Nanobody recognition of Immunity protein 22

The target was Immunity protein 22 from Eubacteriales, possibly a single domain of it, and the binder was a nanobody (VHH). This account describes computed structures and binding effects; none was measured. Residues are numbered sequentially along each chain, not by an antibody scheme.

Target: MEEVITISNWFDGPLEGLAYYNGIVCIYERVFDEALDEYIDEYYLTPVTDNEKDEMMSEWREWCNAYSNNDTDSYYKAHLKERAIDRVLINSEFRRTYRKKAKFDGRFEKGFIPVGYYVEWYD

Starting nanobody: QVQLVESGGGLVQAGGSLRLSCTASGYNVRRLDLAWYRQAPGKERELVAAIINRRKKKYADSVKGRFTISRDNTKNTVSLQMDSLKPEDTAVYYCNAVLELFGGELKYEFWGQGTQVTVSS

Folding the sequences together gives this model.
């Protein structure tokens, strides 16, 4: 079981965010199966650089702070242009390194903030 | 700050085709729920086609099989291919985008100015 660090989007389960894979921080991105017209429980995993992680975590802390202060408009105003995760995902299809099945377990609080939220990556 | 600009409207004969395009600025379309709406004179605005949850496509019954919504993440556009056009498709067509993050905890809606489509008999 590896830590889920962020949940940047959600639809009947995590769609994207940051998590550990074999001790490496990766973006996880849920696979959409065009033939089934459904999200499936498989994820692309893209290792991120330290600079990319730092940017994403800074933006994530802003979300957490804005949410806890009941001031989500401040997050919207700061990140309407482009989030760091969006920039990497748009330009990084060739950077997708792994594709794994996932089983998520544990807890997250309101605002999709992980509190002991974990993932098992498998084949 | 998200701005949507439609293009590709015009006059076309029944049975013809048009391709509408909507270019977004201020946010990436891959992260948006995207839709086309239309409004005919004297009628309420109605949904035509949507890409919901970034991938799922939905169509009004009146356009199924004739219209196709698509997204181009590189050009940051959403398009509506309209084939086998009928006079009842005459309307102003609006591009719509919804930014929904964190399971709906952050949700904002944006509209374009509209583009006229006129289908003559």
């Amino acid at each position: 079981m590896e830590e889920v660090i962020t949940i940047s989007n959600w639809f009947d389960g995590p769609l994207e965010g940051l998590a550990y894979y074999n001790g490496i921080v990766c973006i996880y991105e849920r696979v959409f199966d065009e033939a089934l017209d459904e999200y499936i429980d498989e994820y692309y995993l893209t290792p991120v650089t330290d600079n990319e992680k730092d940017e994403m975590m800074s933006e994530w802390r802003e979300w957490c702070n804005a949410y806890s202060n009941n001031d989500t408009d401040s997050y919207y105003k700061a990140h309407l242009k482009e989030r760091a995760i969006d920039r990497v995902l748009i330009n990084s299809e060739f950077r997708r390194t792994y594709r794994k099945k996932a089983k998520f377990d544990g807890r997250f609080e309101k605002g999709f903030i992980p509190v002991g939220y974990y993932v098992e990556w498998y084949d | 700050q998200v701005q949507l600009v439609e293009s590709g409207g015009g006059l076309v004969q029944a049975g013809g085709s048009l391709r509408l395009s909507c270019t977004a600025s201020g946010y990436n379309v891959r992260r948006l729920d995207l839709a086309w709406y239309r409004q005919a004179p004297g009628k309420e605005r109605e949904l035509v086609a949507a890409i919901i949850n970034r991938r799922k496509k939905k169509y009004a019954d009146s356009v199924k099989g004739r219209f196709t919504i698509s997204r181009d993440n590189t050009k940051n556009t959403v398009s509506l291919q309209m084939d086998s056009l009928k006079p009842e498709d005459t309307a102003v067509y609006y591009c719509n985008a919804v930014l929904e993050l964190f399971g709906g905890e952050l949700k904002y809606e944006f509209w374009g100015q509209g583009t006229q489509v006129t289908v003559s008999s």

The site combined helices, strands and loops. On the target, the nanobody's CDR1 faced a helical stretch including L80, D86 and I90, along with E16 and R83. CDR2 lay against F11, F32, Y39 and nearby acidic residues, while CDR3 met the helical aromatics W63, Y75 and Y76. Each round mutated the reference, the best design so far, which at first was the starting nanobody.

Round 1. R54N replaced a CDR2 arginine that formed a salt bridge with target E16. Predicted binding was essentially unchanged, and the reference was kept. The asparagine hydrogen-bonded to target Y39 instead, suggesting that the bridge was worth no more than a neutral polar contact.

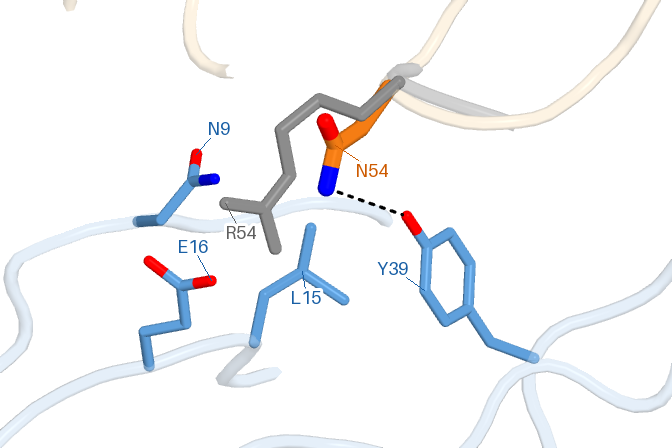
R54N with target N9, L15, E16 and Y39; in the close-ups, old side chains are gray, new ones orange and target residues blue. Each close-up shows one of several predicted models, with close polar atoms joined by dashes; the text follows the consensus of the predictions, so the two can differ.

Round 2. E100D/G103P altered CDR3, where E100 had no persistent target contact and G103 grazed target F112. The pair was expected neither to help nor to hurt, and was dropped. D100 also found no partner, while P103 packed against target W10 and F112. Losses elsewhere, including the salt bridges of binder R31, may have offset that gain.

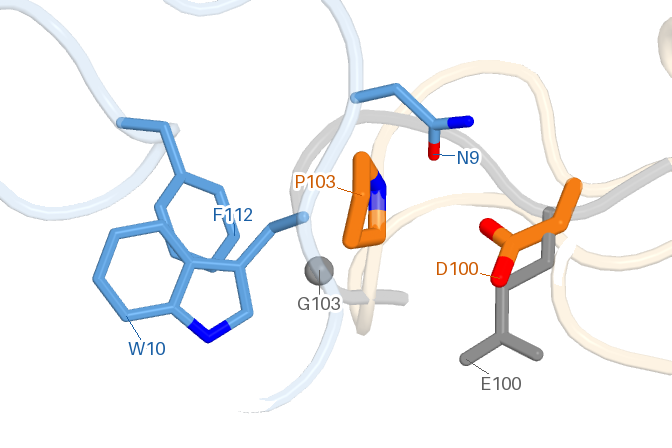
G103P and E100D with target N9, W10 and F112.

Round 3. N28T/R54L/R55H spanned CDR1 and CDR2. N28 had rested on target I90, R54 had paired with E16, and R55 had bridged to E34 while lying on F32 and Y39. The combination was expected to enhance affinity greatly and became the reference. T28 packed on target D86, and L54 on N9, L15 and E16. H55 kept the aromatic contacts and added a backbone hydrogen bond to Y39. Close packing probably suited this surface better than long charged side chains, although no single mutation could be credited.

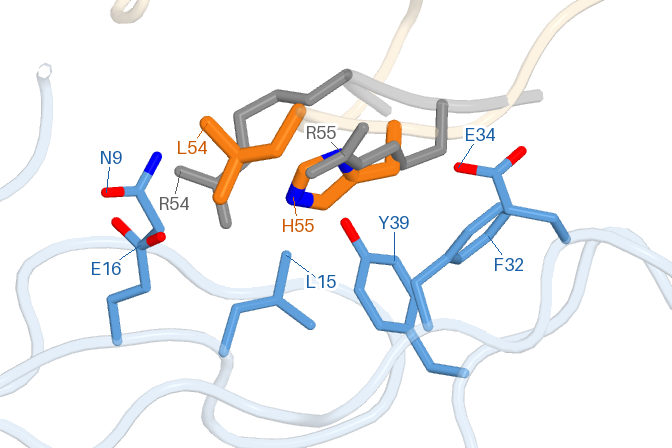
R54L and R55H with target N9, L15, E16, F32, E34 and Y39.

Round 4. K56R/Y108L changed a CDR2 lysine that lay on target F11 and F32 and hydrogen-bonded to the D37 backbone, plus a CDR3 tyrosine on target Y76. Predicted binding was stronger, and both were carried forward. R56 packed on F11 and Y39, while L108 retained Y76. Arginine's flat guanidinium group may suit the aromatic patch, but either mutation could have been responsible.

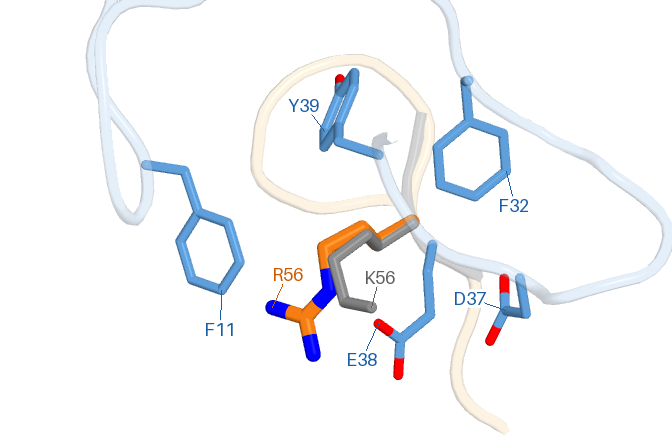
K56R with target F11, F32, D37, E38 and Y39.

Round 5. H55V removed the histidine that sat against target F32 and Y39, its backbone bonded to Y39. This was predicted to destabilize the complex severely and was rejected. Valine still touched both rings, but the hydrogen bond disappeared. A short, branched side chain probably could not seat the loop as the imidazole did.

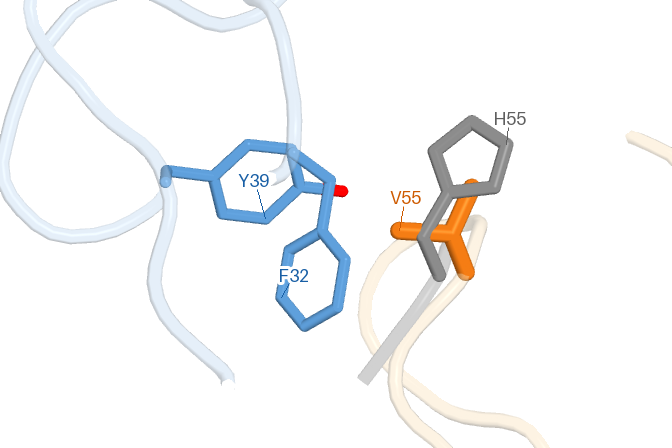
H55V with target F32 and Y39.

Round 6. R30H/R31Y/N53G affected CDR1 and CDR2. R30 had formed salt bridges with target E16 and D86, R31 had lain against R83, and N53 had touched F11 and bonded to Y39 through the backbone. Predicted binding was far weaker, so the reference stood. The variant could not be placed reliably on the target. Loss of R30's charge pairing or the N53 side chain was a plausible but unconfirmed cause.

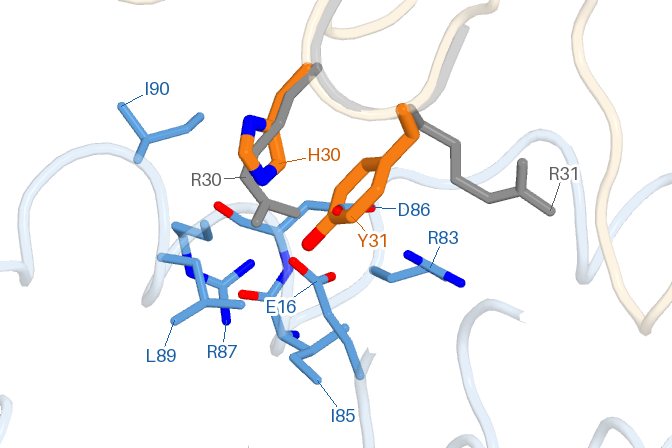
R30H and R31Y, overlaid on the reference pose, with target E16, R83, I85, D86, R87, L89 and I90.

Round 7. L54R/H55R/L108R put arginines in place of the leucine on target N9, L15 and E16, the histidine on F32 and Y39, and the leucine on Y76. The set was expected to reduce affinity and was discarded. The pose shifted, and the arginines bridged to target E16, E34 and D73, respectively. These ion pairs apparently did not repay the lost packing on L15 and Y39.

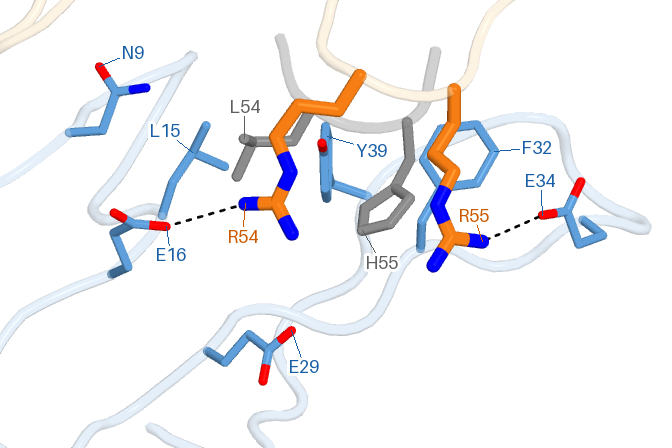
L54R and H55R with target N9, L15, E16, E29, F32, E34 and Y39.

Round 8. G26K/R30W/L54H replaced a CDR1 glycine at the edge of target L80, the arginine paired with E16 and D86, and the leucine on N9, L15 and E16. It was expected to hurt badly and was not kept. In a shifted pose, K26 skimmed target L80 and E82, W30 packed on L89 and I90, and H54 only brushed Y39. Giving up both R30's salt bridges and L54's packing probably contributed.

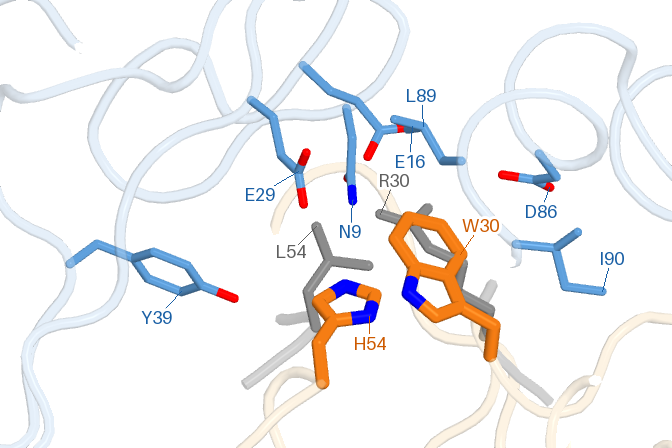
R30W and L54H with target N9, E16, E29, Y39, D86, L89 and I90.

Round 9. L54S/R56E/L101F altered the same CDR2 leucine, the arginine on target F11 and Y39, and a CDR3 leucine on Y75 and H79. The mutations were predicted to destabilize the complex greatly and were rejected. No dependable pose emerged, so contacts offered no explanation. In principle, serine would give up nonpolar surface, and glutamate could be repelled by target D37 and E38.

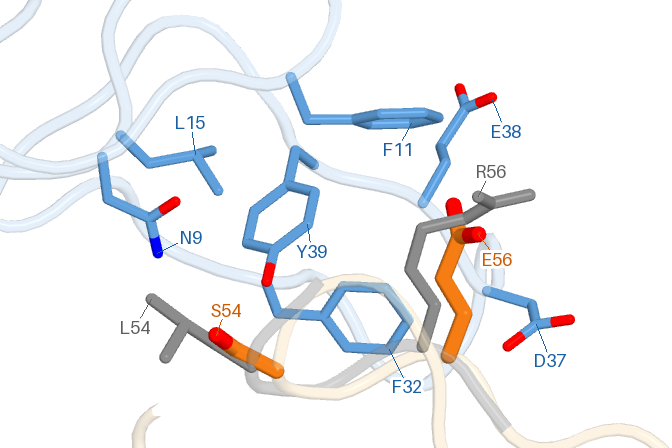
L54S and R56E with target N9, F11, L15, F32, D37, E38 and Y39.

Round 10. R31A shortened the CDR1 arginine that packed against the likewise positive target R83. Predicted affinity stayed about the same, as did the reference. Alanine made only glancing contact with R83 and D86. Relief of repulsion may have balanced the lost packing.

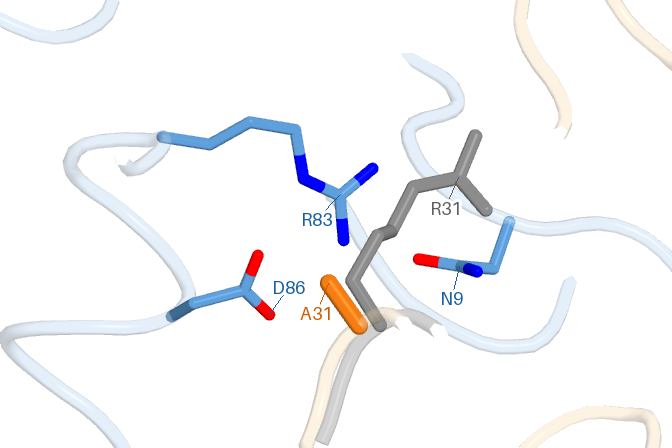
R31A with target N9, R83 and D86.

Round 11. N53S changed the CDR2 residue that touched target F11 and made a backbone hydrogen bond to Y39. Predicted binding was much weaker, and asparagine stayed. Serine kept both interactions, so its own contacts did not explain the result. Binder H55 lost its backbone bond to Y39, however, hinting that N53 helped shape the loop.

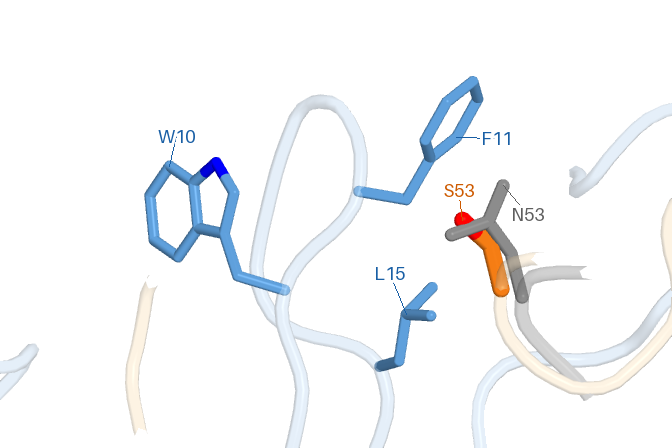
N53S with target W10, F11 and L15.

Round 12. R31N again replaced the arginine beside target R83. The mutation was expected to enhance affinity and entered the reference. Asparagine kept the packing on R83 without the like charge and hydrogen-bonded to target N9. Since alanine had made no difference, the gain probably came from these contacts rather than charge removal alone.

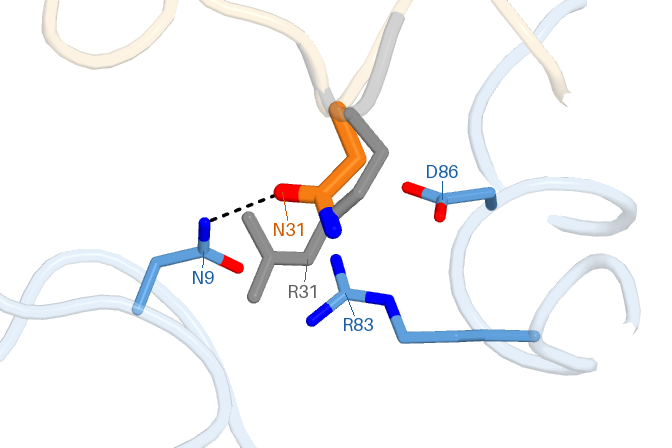
R31N with target N9, R83 and D86.

Round 13. Y27P/L54R/F102Y reached every CDR. Y27 had packed on target L80 and K81, L54 on N9, L15 and E16, and F102 on W63, T72 and Y75. The trio was expected to reduce affinity sharply and was dropped. P27 retained only L80, R54 paired with E16 but approached positive R83, and Y102 lay on target S8 and F112 instead. Binder N31 also lost its bond to N9. Any of these changes could have contributed.

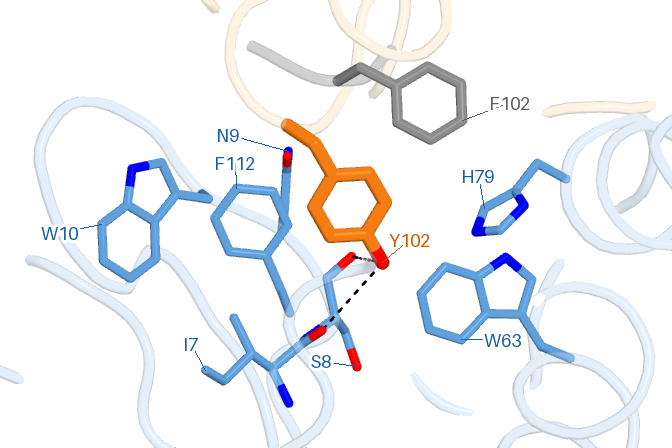
F102Y, with the reference overlaid on the new pose, and target I7, S8, N9, W10, W63, H79 and F112.

Round 14. E105L removed a CDR3 salt bridge with target K110. It was predicted to leave the complex about as stable and was not adopted. Leucine packed on target Y67 instead, so a nonpolar contact seemed able to stand in for the ion pair.

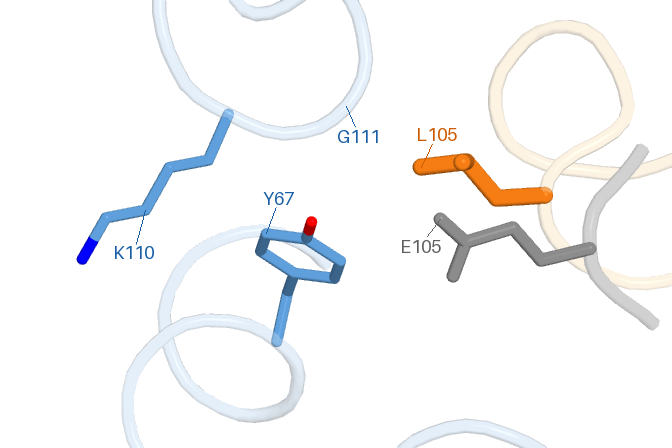
E105L with target Y67, K110 and G111.

Round 15. L54E/L101S made polar the leucines lying on target N9, L15 and E16 and on Y76, respectively. Predicted binding was far weaker, and both leucines were retained. S101 still touched Y76, but E54 lost the packing and sat near the negative E16. Repulsion was a likely factor, though the serine's share was unknown.

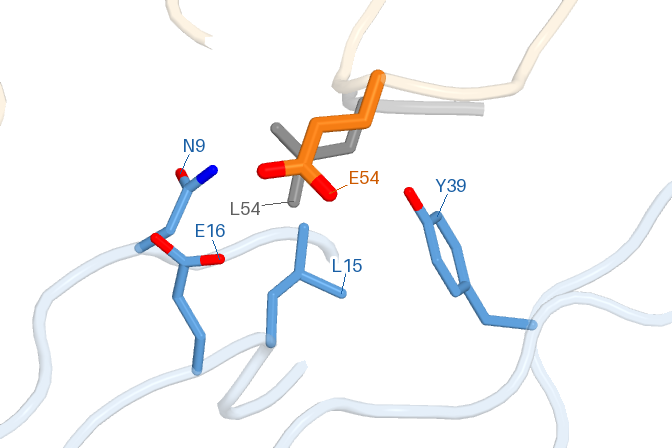
L54E with target N9, L15, E16 and Y39.

Round 16. L99Y enlarged a CDR3 leucine that lightly touched target H79 and L80. It was expected to hurt and was rejected. Tyrosine packed on target Y76 and L80, while binder T28 left D86 and hydrogen-bonded to the K81 backbone. The bulkier ring may have displaced CDR1, but the contacts gave no clear explanation.

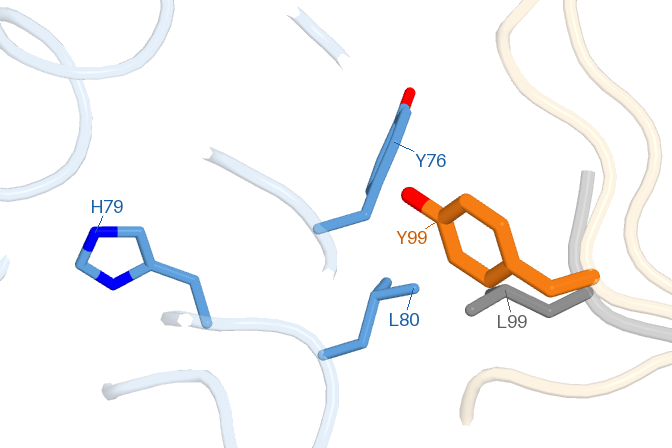
L99Y with target Y76, H79 and L80.

The best design overall came from round 12 and carried N28T/R31N/R54L/R55H/K56R/Y108L. Its interface was modelled with confidence, and its predicted binding was far stronger than that of the starting nanobody.

Final nanobody: QVQLVESGGGLVQAGGSLRLSCTASGYTVRNLDLAWYRQAPGKERELVAAIINLHRKKYADSVKGRFTISRDNTKNTVSLQMDSLKPEDTAVYYCNAVLELFGGELKLEFWGQGTQVTVSS

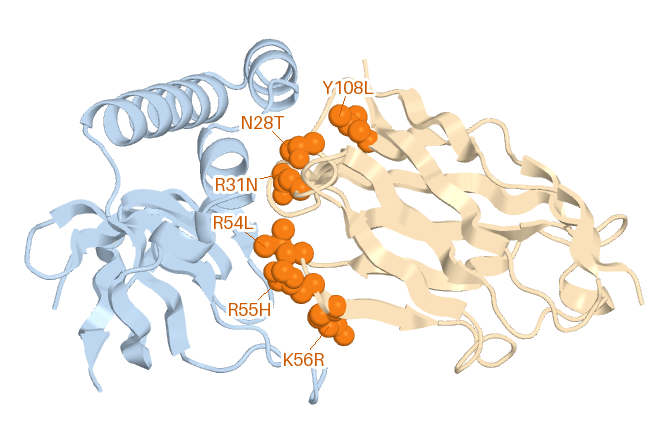
The final complex, with the target pale blue, the binder pale orange and side chains that differ from the start as orange spheres.

The predictions favored a closely packed CDR2: asparagine at binder position 53 beside target F11, leucine at 54 against L15, and histidine at 55 and arginine at 56 on the F32/Y39 patch. In CDR1 they favored a neutral hydrogen-bonding residue at 31, near target N9 and R83, and designs that kept R30 opposite E16 and D86. Binder Y27 on target L80, and the hydrophobic L101, F102, L106 and L108 on the helical aromatics, completed the interface. Support was firmest at 31, 53 and 55; the preferences at 27, 30, 54, 56, 101, 102 and 108 rested on combined mutations, and 106 was never varied.

The predictions argued against serine at 53, valine at 55, tyrosine at 99 and, less certainly, acidic residues at 54 or 56. Position 105 accepted either glutamate or leucine. Despite the target's many acidic residues, trading packing for additional salt bridges brought no predicted benefit.